The target is a bacterial limonene-1,2-epoxide hydrolase domain-containing protein.

Target sequence: MGNQENWKIARNEGVVRAFLKGWDNRDVEACMAVVTDDMCYLNQPLEAIRGKANVRKMIASIFVPAKKVEFKLVNVFGHENKVITERVDQWDWNGSGTWQMALKVCGMFELTDDGKIYEWREYYDNEYWTKMGGPSLEL

Starting binder sequence: SDEEEDKEVKALMAEFFGAAMKNPDNEEAQQIVYEAFKAYNAYLDGKITKKQHLKIARELRAELIKALA

A model of the two together, with the target as the first chain:
């Protein structure tokens, strides 16, 4: 019963893990290797960033001040073509040498049948992000 | 080398994915591929090393070849 759905769920969870590891490594191209050309990135409550080129640009711009990143996975739940992550994202802004912000995030990922992320929605305290030194999440 | 191991991981996982897609009614193959992705996820989580993952994946690939024969 769960054979074909089981491996797809595990595959989808792995794709999302690899994407987030790209952030930990500050490796934009590793992140982009697992997304579709028309990927949509939504940081609530902000407007969507649409298209792989724009998503690449946004992630790269965040890495300018984010000198170290560590996305700590608390929970990862896959179901059908969706993956939900509960995380604590740690950020070192501008090379301070310490974790200046630990942001609690719930992220939803939608994947194609062949395992590419086409939509990524991030739910988090945007006021806290800004207050604690997070860069603009708008292009 | 570390780069060669990274390429091998990528190739093995692509092979598991392709086999599962081509053989939806082969329950043994479906289960093997599920185990392959579980091992990969453990590696990504840092619970096993890359070398430990490759050992498991190579063994699962040998089982997959038999299941598809």
């Amino acid at each position: 019963m769960g054979n074909q759905e089981n491996w797809k769920i595990a595959r989808n969870e792995g794709v999302v893990r690899a994407f987030l590891k790209g952030w930990d490594n500050r490796d934009v191209e590793a992140c982009m290797a697992v997304v579709t050309d028309d990927m949509c990135y939504l940081n609530q409550p902000l407007e969507a960033i649409r298209g792989k080129a724009n998503v690449r640009k946004m992630i790269a711009s965040i890495f300018v001040p984010a000198k170290k990143v560590e996305f700590k996975l608390v929970n990862v739940f896959g179901h059908e073509n969706k993956v939900i992550t509960e995380r604590v994202d740690q950020w070192d802004w501008n090379g301070s040498g310490t974790w200046q912000m630990a942001l609690k995030v719930c992220g939803m990922f939608e994947l194609t049948d062949d395992g590419k992320i086409y939509e990524w929605r991030e739910y988090y305290d945007n006021e806290y992000w800004t207050k604690m030194g997070g860069p603009s999440l708008e292009l | 080398s570390d780069e060669e191991e990274d390429k091998e991981v990528k190739a093995l996982m692509a092979e598991f994915f392709g086999a599962a897609m081509k053989n939806p009614d082969n329950e043994e193959a479906q289960q093997i591929v599920y185990e392959a992705f579980k091992a990969y996820n453990a590696y990504l989580d840092g619970k096993i090393t890359k070398k430990q993952h490759l050992k498991i994946a190579r063994e699962l690939r040998a089982e997959l070849i038999k299941a598809l024969a």

Nothing here rests on a binding measurement, as every structure and outcome is a prediction.

The first variant makes the binder mutation M21L, and predicted binding is about unchanged. Leu21 lies against the target's Trp7 as Met21 did, and the binder's Glu27 gains a backbone hydrogen bond with target Asn3. Either hydrophobic side chain seems able to cover the indole ring. The starting design remains the running best.

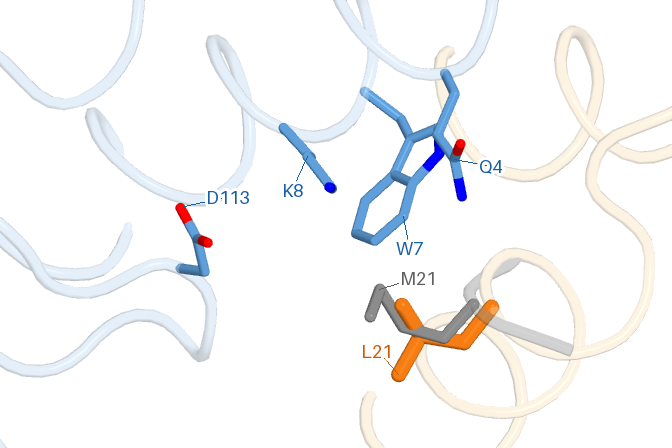
M21L near target Gln4, Trp7, Lys8 and Asp113, with the old side chain in gray, the new one in orange and target residues in blue. The close-ups each come from a single predicted structure, whose polar contacts are dashed; the text counts only contacts that most of the models share.

Combining V33S, N41Q and L44D is predicted to impair binding severely. In the running best, Val33 touches target Trp7, Asn41 hydrogen-bonds to the backbone of target Ala10 and Gly14, and Leu44 covers target Gly14 and Arg17. The variant cannot be placed reliably, so its contacts are unknown. Making two hydrophobic contact residues polar is a plausible cause.

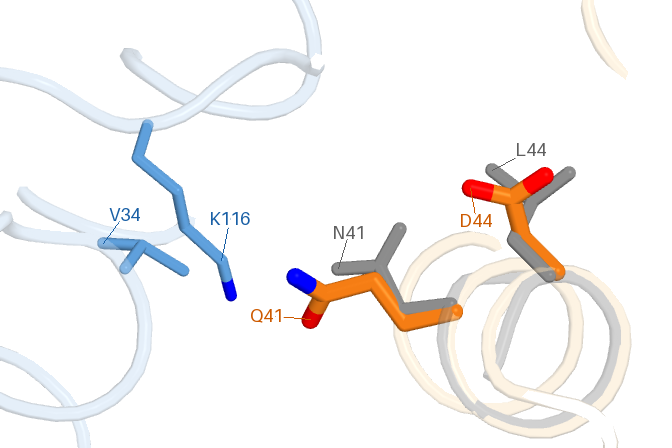
N41Q and L44D with target Val34 and Lys116, the earlier binder overlaid on the variant's pose.

With F17M, L44H and D45K, predicted binding is greatly reduced, and no dependable binding mode emerges. The mutations replace the binder's Phe17, which meets target Trp7 and Asp114, and two residues that meet target Arg17. One of these, Asp45, forms a salt bridge, so a lysine there could turn attraction into repulsion, though its effect is not isolated.

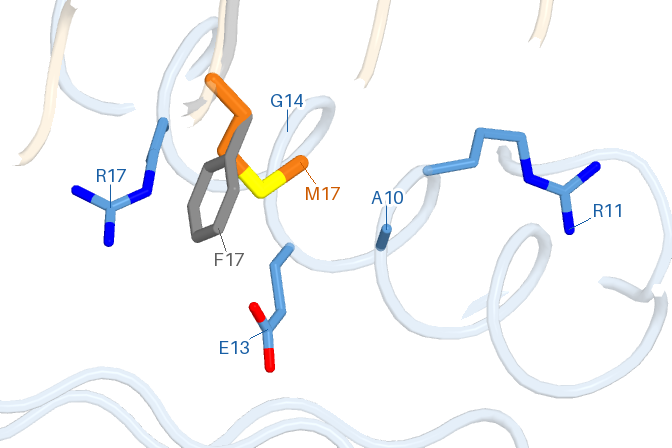
F17M with target Ala10, Arg11, Glu13, Gly14 and Arg17, the earlier binder overlaid on the variant's pose.

A20K with Y34F sharply reduces predicted binding. The binder's Ala20 sits against target Trp7, and its Tyr34 spans target Asn6, Trp7 and Ala10. A long, charged lysine may not fit where alanine does, or the tyrosine hydroxyl may matter, but the new complex is too uncertain to tell.

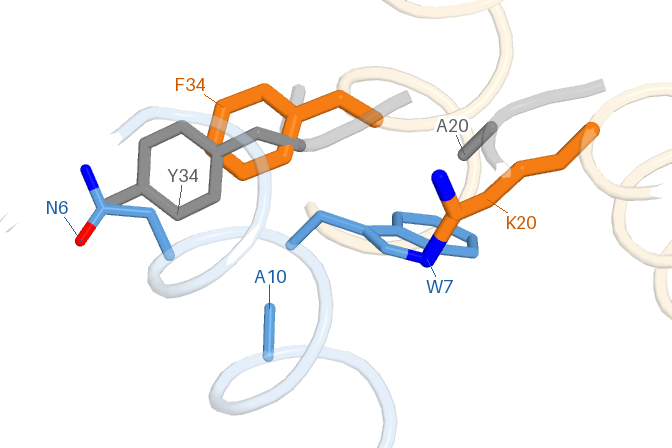
Y34F and A20K beside target Asn6, Trp7 and Ala10.

Q30K alone leaves predicted binding essentially unchanged and is not kept. Gln30 touches target Gln4 and hydrogen-bonds to target Trp7, whereas Lys30 simply rests against that tryptophan, with which the binder's Phe37 loses contact. The hydrogen bond appears to be replaceable.

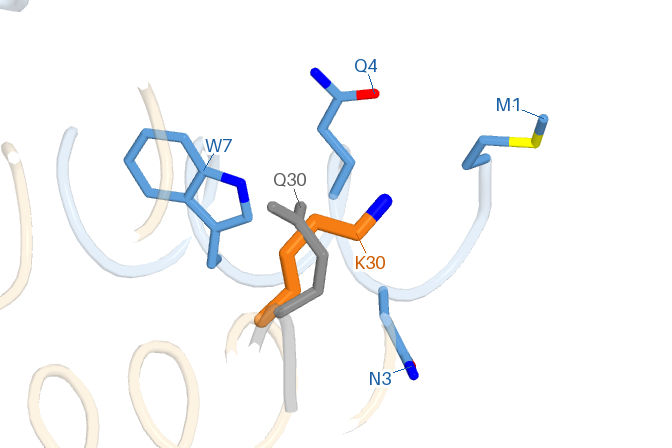
Q30K with target Met1, Asn3, Gln4 and Trp7.

Together, P24S, Q30F and F37W are predicted to impair binding greatly. The binder's loop residue Pro24 only grazes target Gln4, but Gln30 and Phe37, on its second helix, both meet target Trp7, and Phe37 also covers target Ala10 and Arg11. Two enlarged side chains may crowd this patch, although there is no trustworthy pose to check.

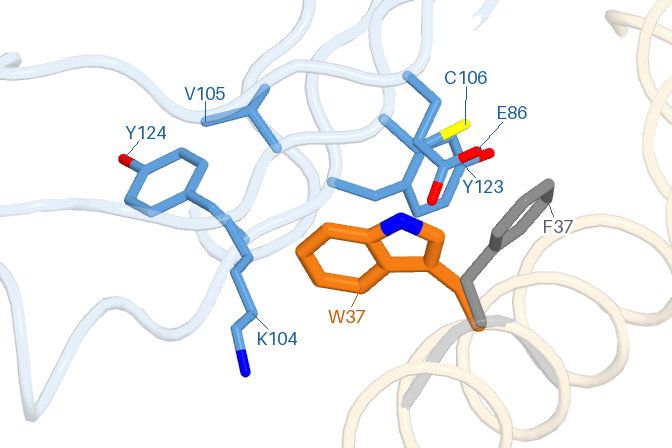
F37W with target Glu86, Lys104, Val105, Cys106, Tyr123 and Tyr124, the earlier binder overlaid on the variant's pose.

F17D, in the binder's first helix, greatly improves predicted binding. Where Phe17 lay against target Trp7 and Asp114, Asp17 keeps the tryptophan contact and adds a salt bridge to target Arg11. The likely gain comes from giving that arginine a polar partner, which a phenyl ring cannot be. This variant becomes the running best.

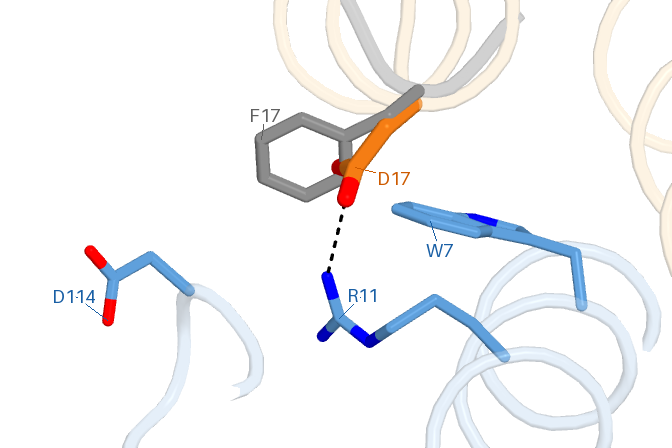
F17D among target Trp7, Arg11 and Asp114.

Adding Y40V and Y43R strongly reduces predicted binding. The binder's Tyr40 lies over target Gly14, while the shorter Val40 holds no lasting contact. Binder position 43 has none as either tyrosine or arginine. Glycine leaves a flat spot on a helix that a broad ring can cover, so lost coverage may contribute.

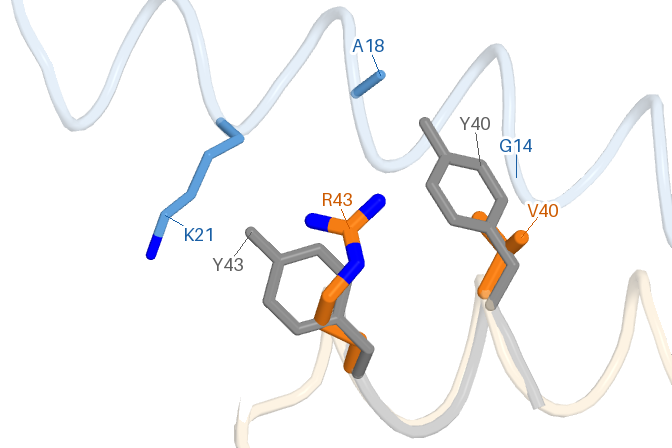
Y40V and Y43R with target Gly14, Ala18 and Lys21.

The variant carrying M21R, Q31T and D45Y is predicted to bind far more weakly, and its position on the target is uncertain. The binder's Gln31 only brushed target Asn3, but Met21 covered target Trp7 and Asp45 paired with target Arg17. Removing that acid and placing a positive charge near target Arg11 could both be costly.

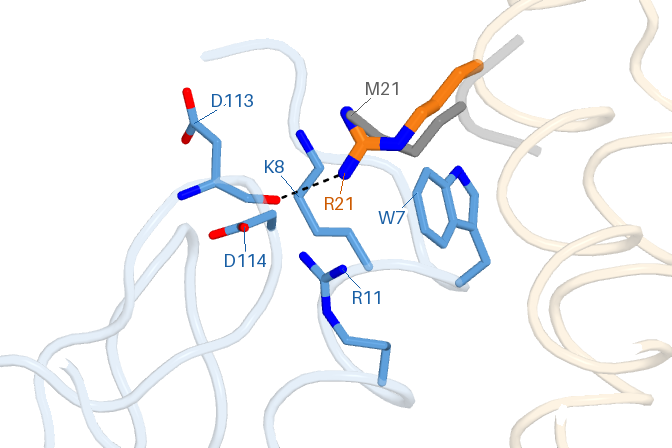
M21R with target Trp7, Lys8, Arg11, Asp113 and Asp114.

For A20L with E27S, predicted binding is much reduced. Leu20 still touches target Trp7, but the binder's Asp17 and Met21 lose their contacts with that residue, and Gln30 loses its hydrogen bond to it. Ser27 gives up only a glancing contact with target Asn3. This suggests that bulk at binder position 20 pushes its neighbours off the tryptophan.

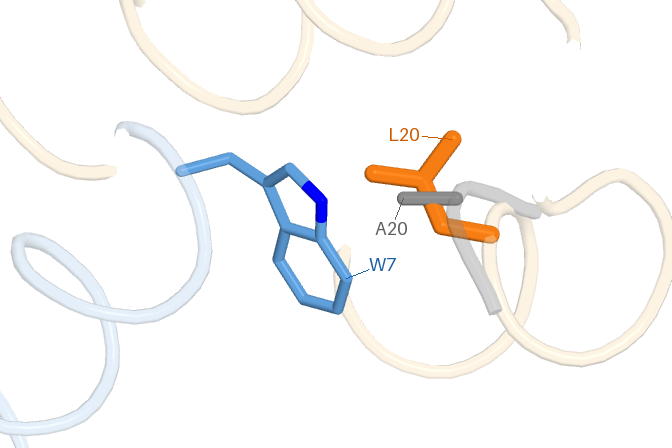
A20L next to target Trp7.

Pairing V33I with F37N causes a large reduction in predicted binding. Ile33 meets target Trp7 as valine did. Asn37 retains target Ala10 and Arg11 but not Trp7, and the salt bridge from binder Asp17 to Arg11 disappears. The phenyl ring may help hold the arginine in place for that pairing.

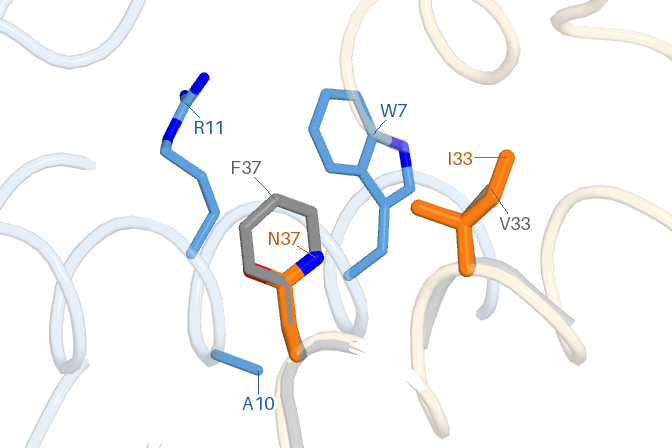
F37N and V33I with target Trp7, Ala10 and Arg11.

Q30M and F37I are predicted to impair binding heavily. Met30 touches target Gln4 and Trp7 without glutamine's hydrogen bonds, while Ile37 reaches the same residues as Phe37. Binder Pro24 gains a backbone hydrogen bond with target Gln4, but Val33 leaves target Trp7 and Asn41 loses its bond to the backbone of target Gly14. The branched isoleucine may seat the helix differently, though either mutation could be responsible.

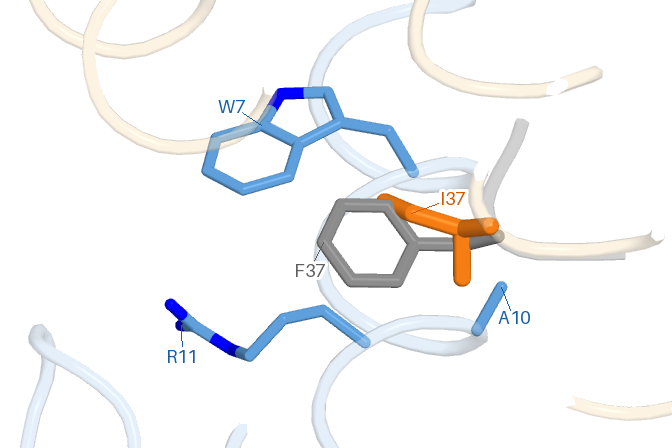
F37I facing target Trp7, Ala10 and Arg11.

Q30K returns alongside V33A, and predicted binding is improved. Lys30 and Ala33 both rest on target Trp7. Gln30's hydrogen bonds to target Gln4 and Trp7 are gone, and the binder's Asp17 and Phe37 no longer touch the tryptophan, so the contacts do not readily explain the gain. Alanine may give the ring more room, but V33A is never tried alone, and the neutral Q30K result came on a different background. Both mutations join the running best.

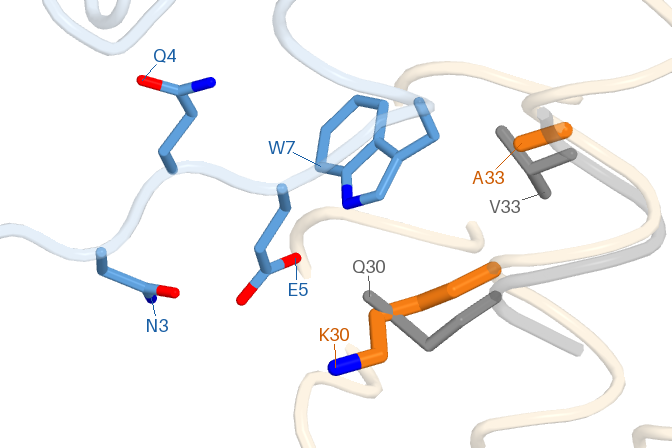
Q30K and V33A with target Asn3, Gln4, Glu5 and Trp7.

With D17P and D45T, predicted binding is greatly reduced. Pro17 touches target Trp7 instead of pairing with target Arg11, and Thr45 contacts target Arg17 without a salt bridge. Binder Asn41 also loses Arg17. Both arginines are left without their acidic partners, a likely penalty, and proline may also distort the binder's first helix.

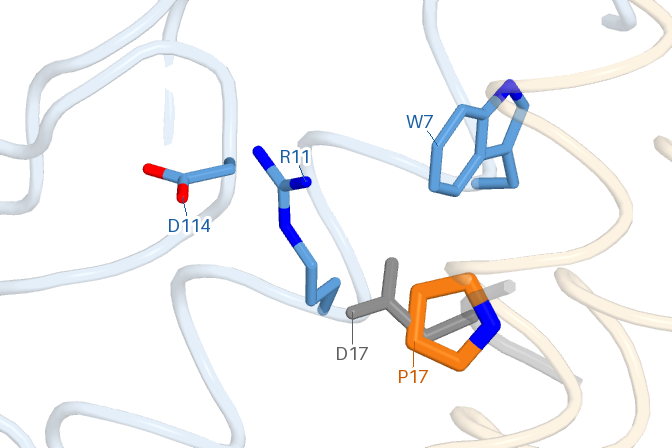
D17P near target Trp7, Arg11 and Asp114.

The combination of D17N, G18K and N41S is predicted to improve binding. Asn17 trades the salt bridge for hydrogen bonds to target Arg11 and the backbone of target Asp114, suggesting that a polar partner suffices without a charge. Lys18 makes no lasting contact. Ser41 keeps target Arg17 but drops asparagine's bonds to the backbone of target Ala10 and Gly14. Meanwhile the binder's Lys38, Tyr40 and Leu44 newly reach target Ala10, Ala18 and Lys21, respectively. The smaller serine may let the helices settle together, but no single mutation can be credited. All three are carried forward.

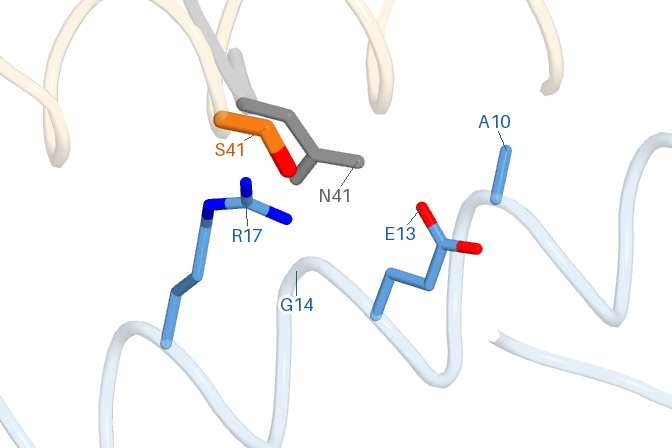
N41S with target Ala10, Glu13, Gly14 and Arg17.

Y34L makes no clear difference to predicted binding. Leu34 keeps tyrosine's contacts with target Asn6 and Trp7, although both it and binder Lys38 lose target Ala10. An aromatic ring seems unnecessary here if hydrophobic bulk remains. The running best retains Tyr34.

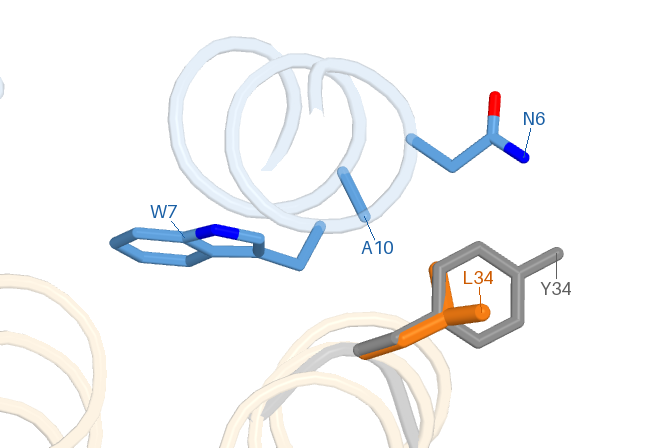
Y34L beside target Asn6, Trp7 and Ala10.

K30V with S41E reduces predicted binding. Val30 keeps target Trp7 and adds target Asn3. Glu41 gains a salt bridge to target Arg17 but sits near the like-charged target Glu13. The binder's Ala33, Lys38 and Tyr40 lose target Trp7, Ala10 and Ala18, respectively. Repulsion and looser packing may outweigh the new bridge, and neither mutation is kept.

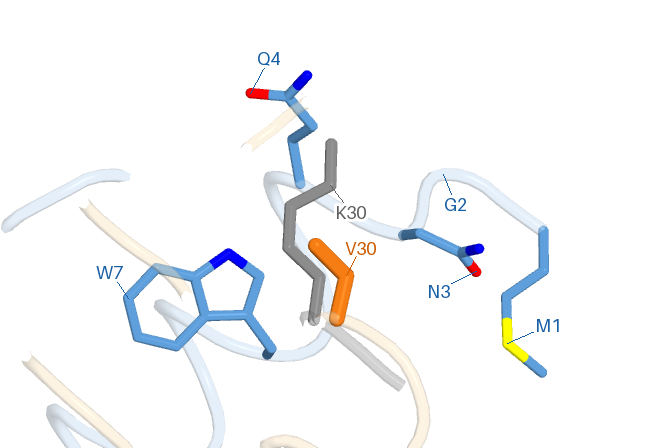
K30V with target Met1, Gly2, Asn3, Gln4 and Trp7.

The best design overall carries F17N, G18K, Q30K, V33A and N41S. Its predicted binding is greatly improved over the start, and its interface is modelled with confidence.

Final binder sequence: SDEEEDKEVKALMAEFNKAAMKNPDNEEAKQIAYEAFKAYSAYLDGKITKKQHLKIARELRAELIKALA

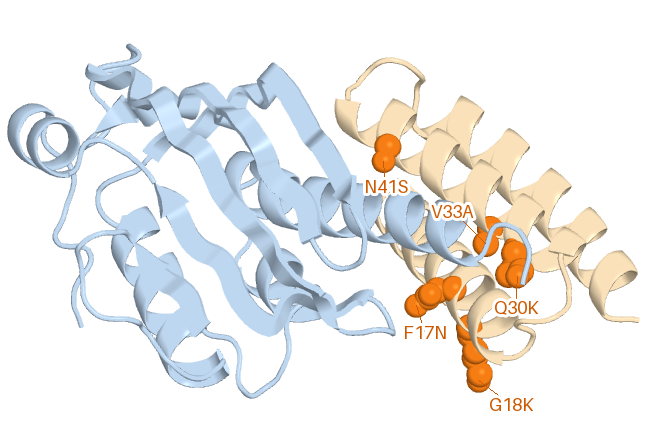
The whole final complex, with the target in pale blue, the binder in pale orange and side chains that differ from the start as orange spheres.

The predictions favor a binder that surrounds target Trp7 without crowding it. In the best design, small alanines at binder positions 20 and 33 share this job with Met21, Lys30 and Tyr34, and leucine serves about equally well at 21 or 34. At binder position 17 they favor a polar partner for target Arg11, either aspartate or asparagine, with Phe37 covering that arginine and target Ala10.

Farther along the binder's second helix, the favored arrangement has broad Tyr40 over target Gly14 and Ala18, small Ser41 and hydrophobic Leu44 against target Arg17, and acidic Asp45 paired with that arginine. The cautions come from combined mutations and are therefore less certain. The predictions disfavor bulk at binder position 20, proline at 17, an acid at 41 near target Glu13, and the tested replacements of Phe37, Tyr40, Leu44 and Asp45.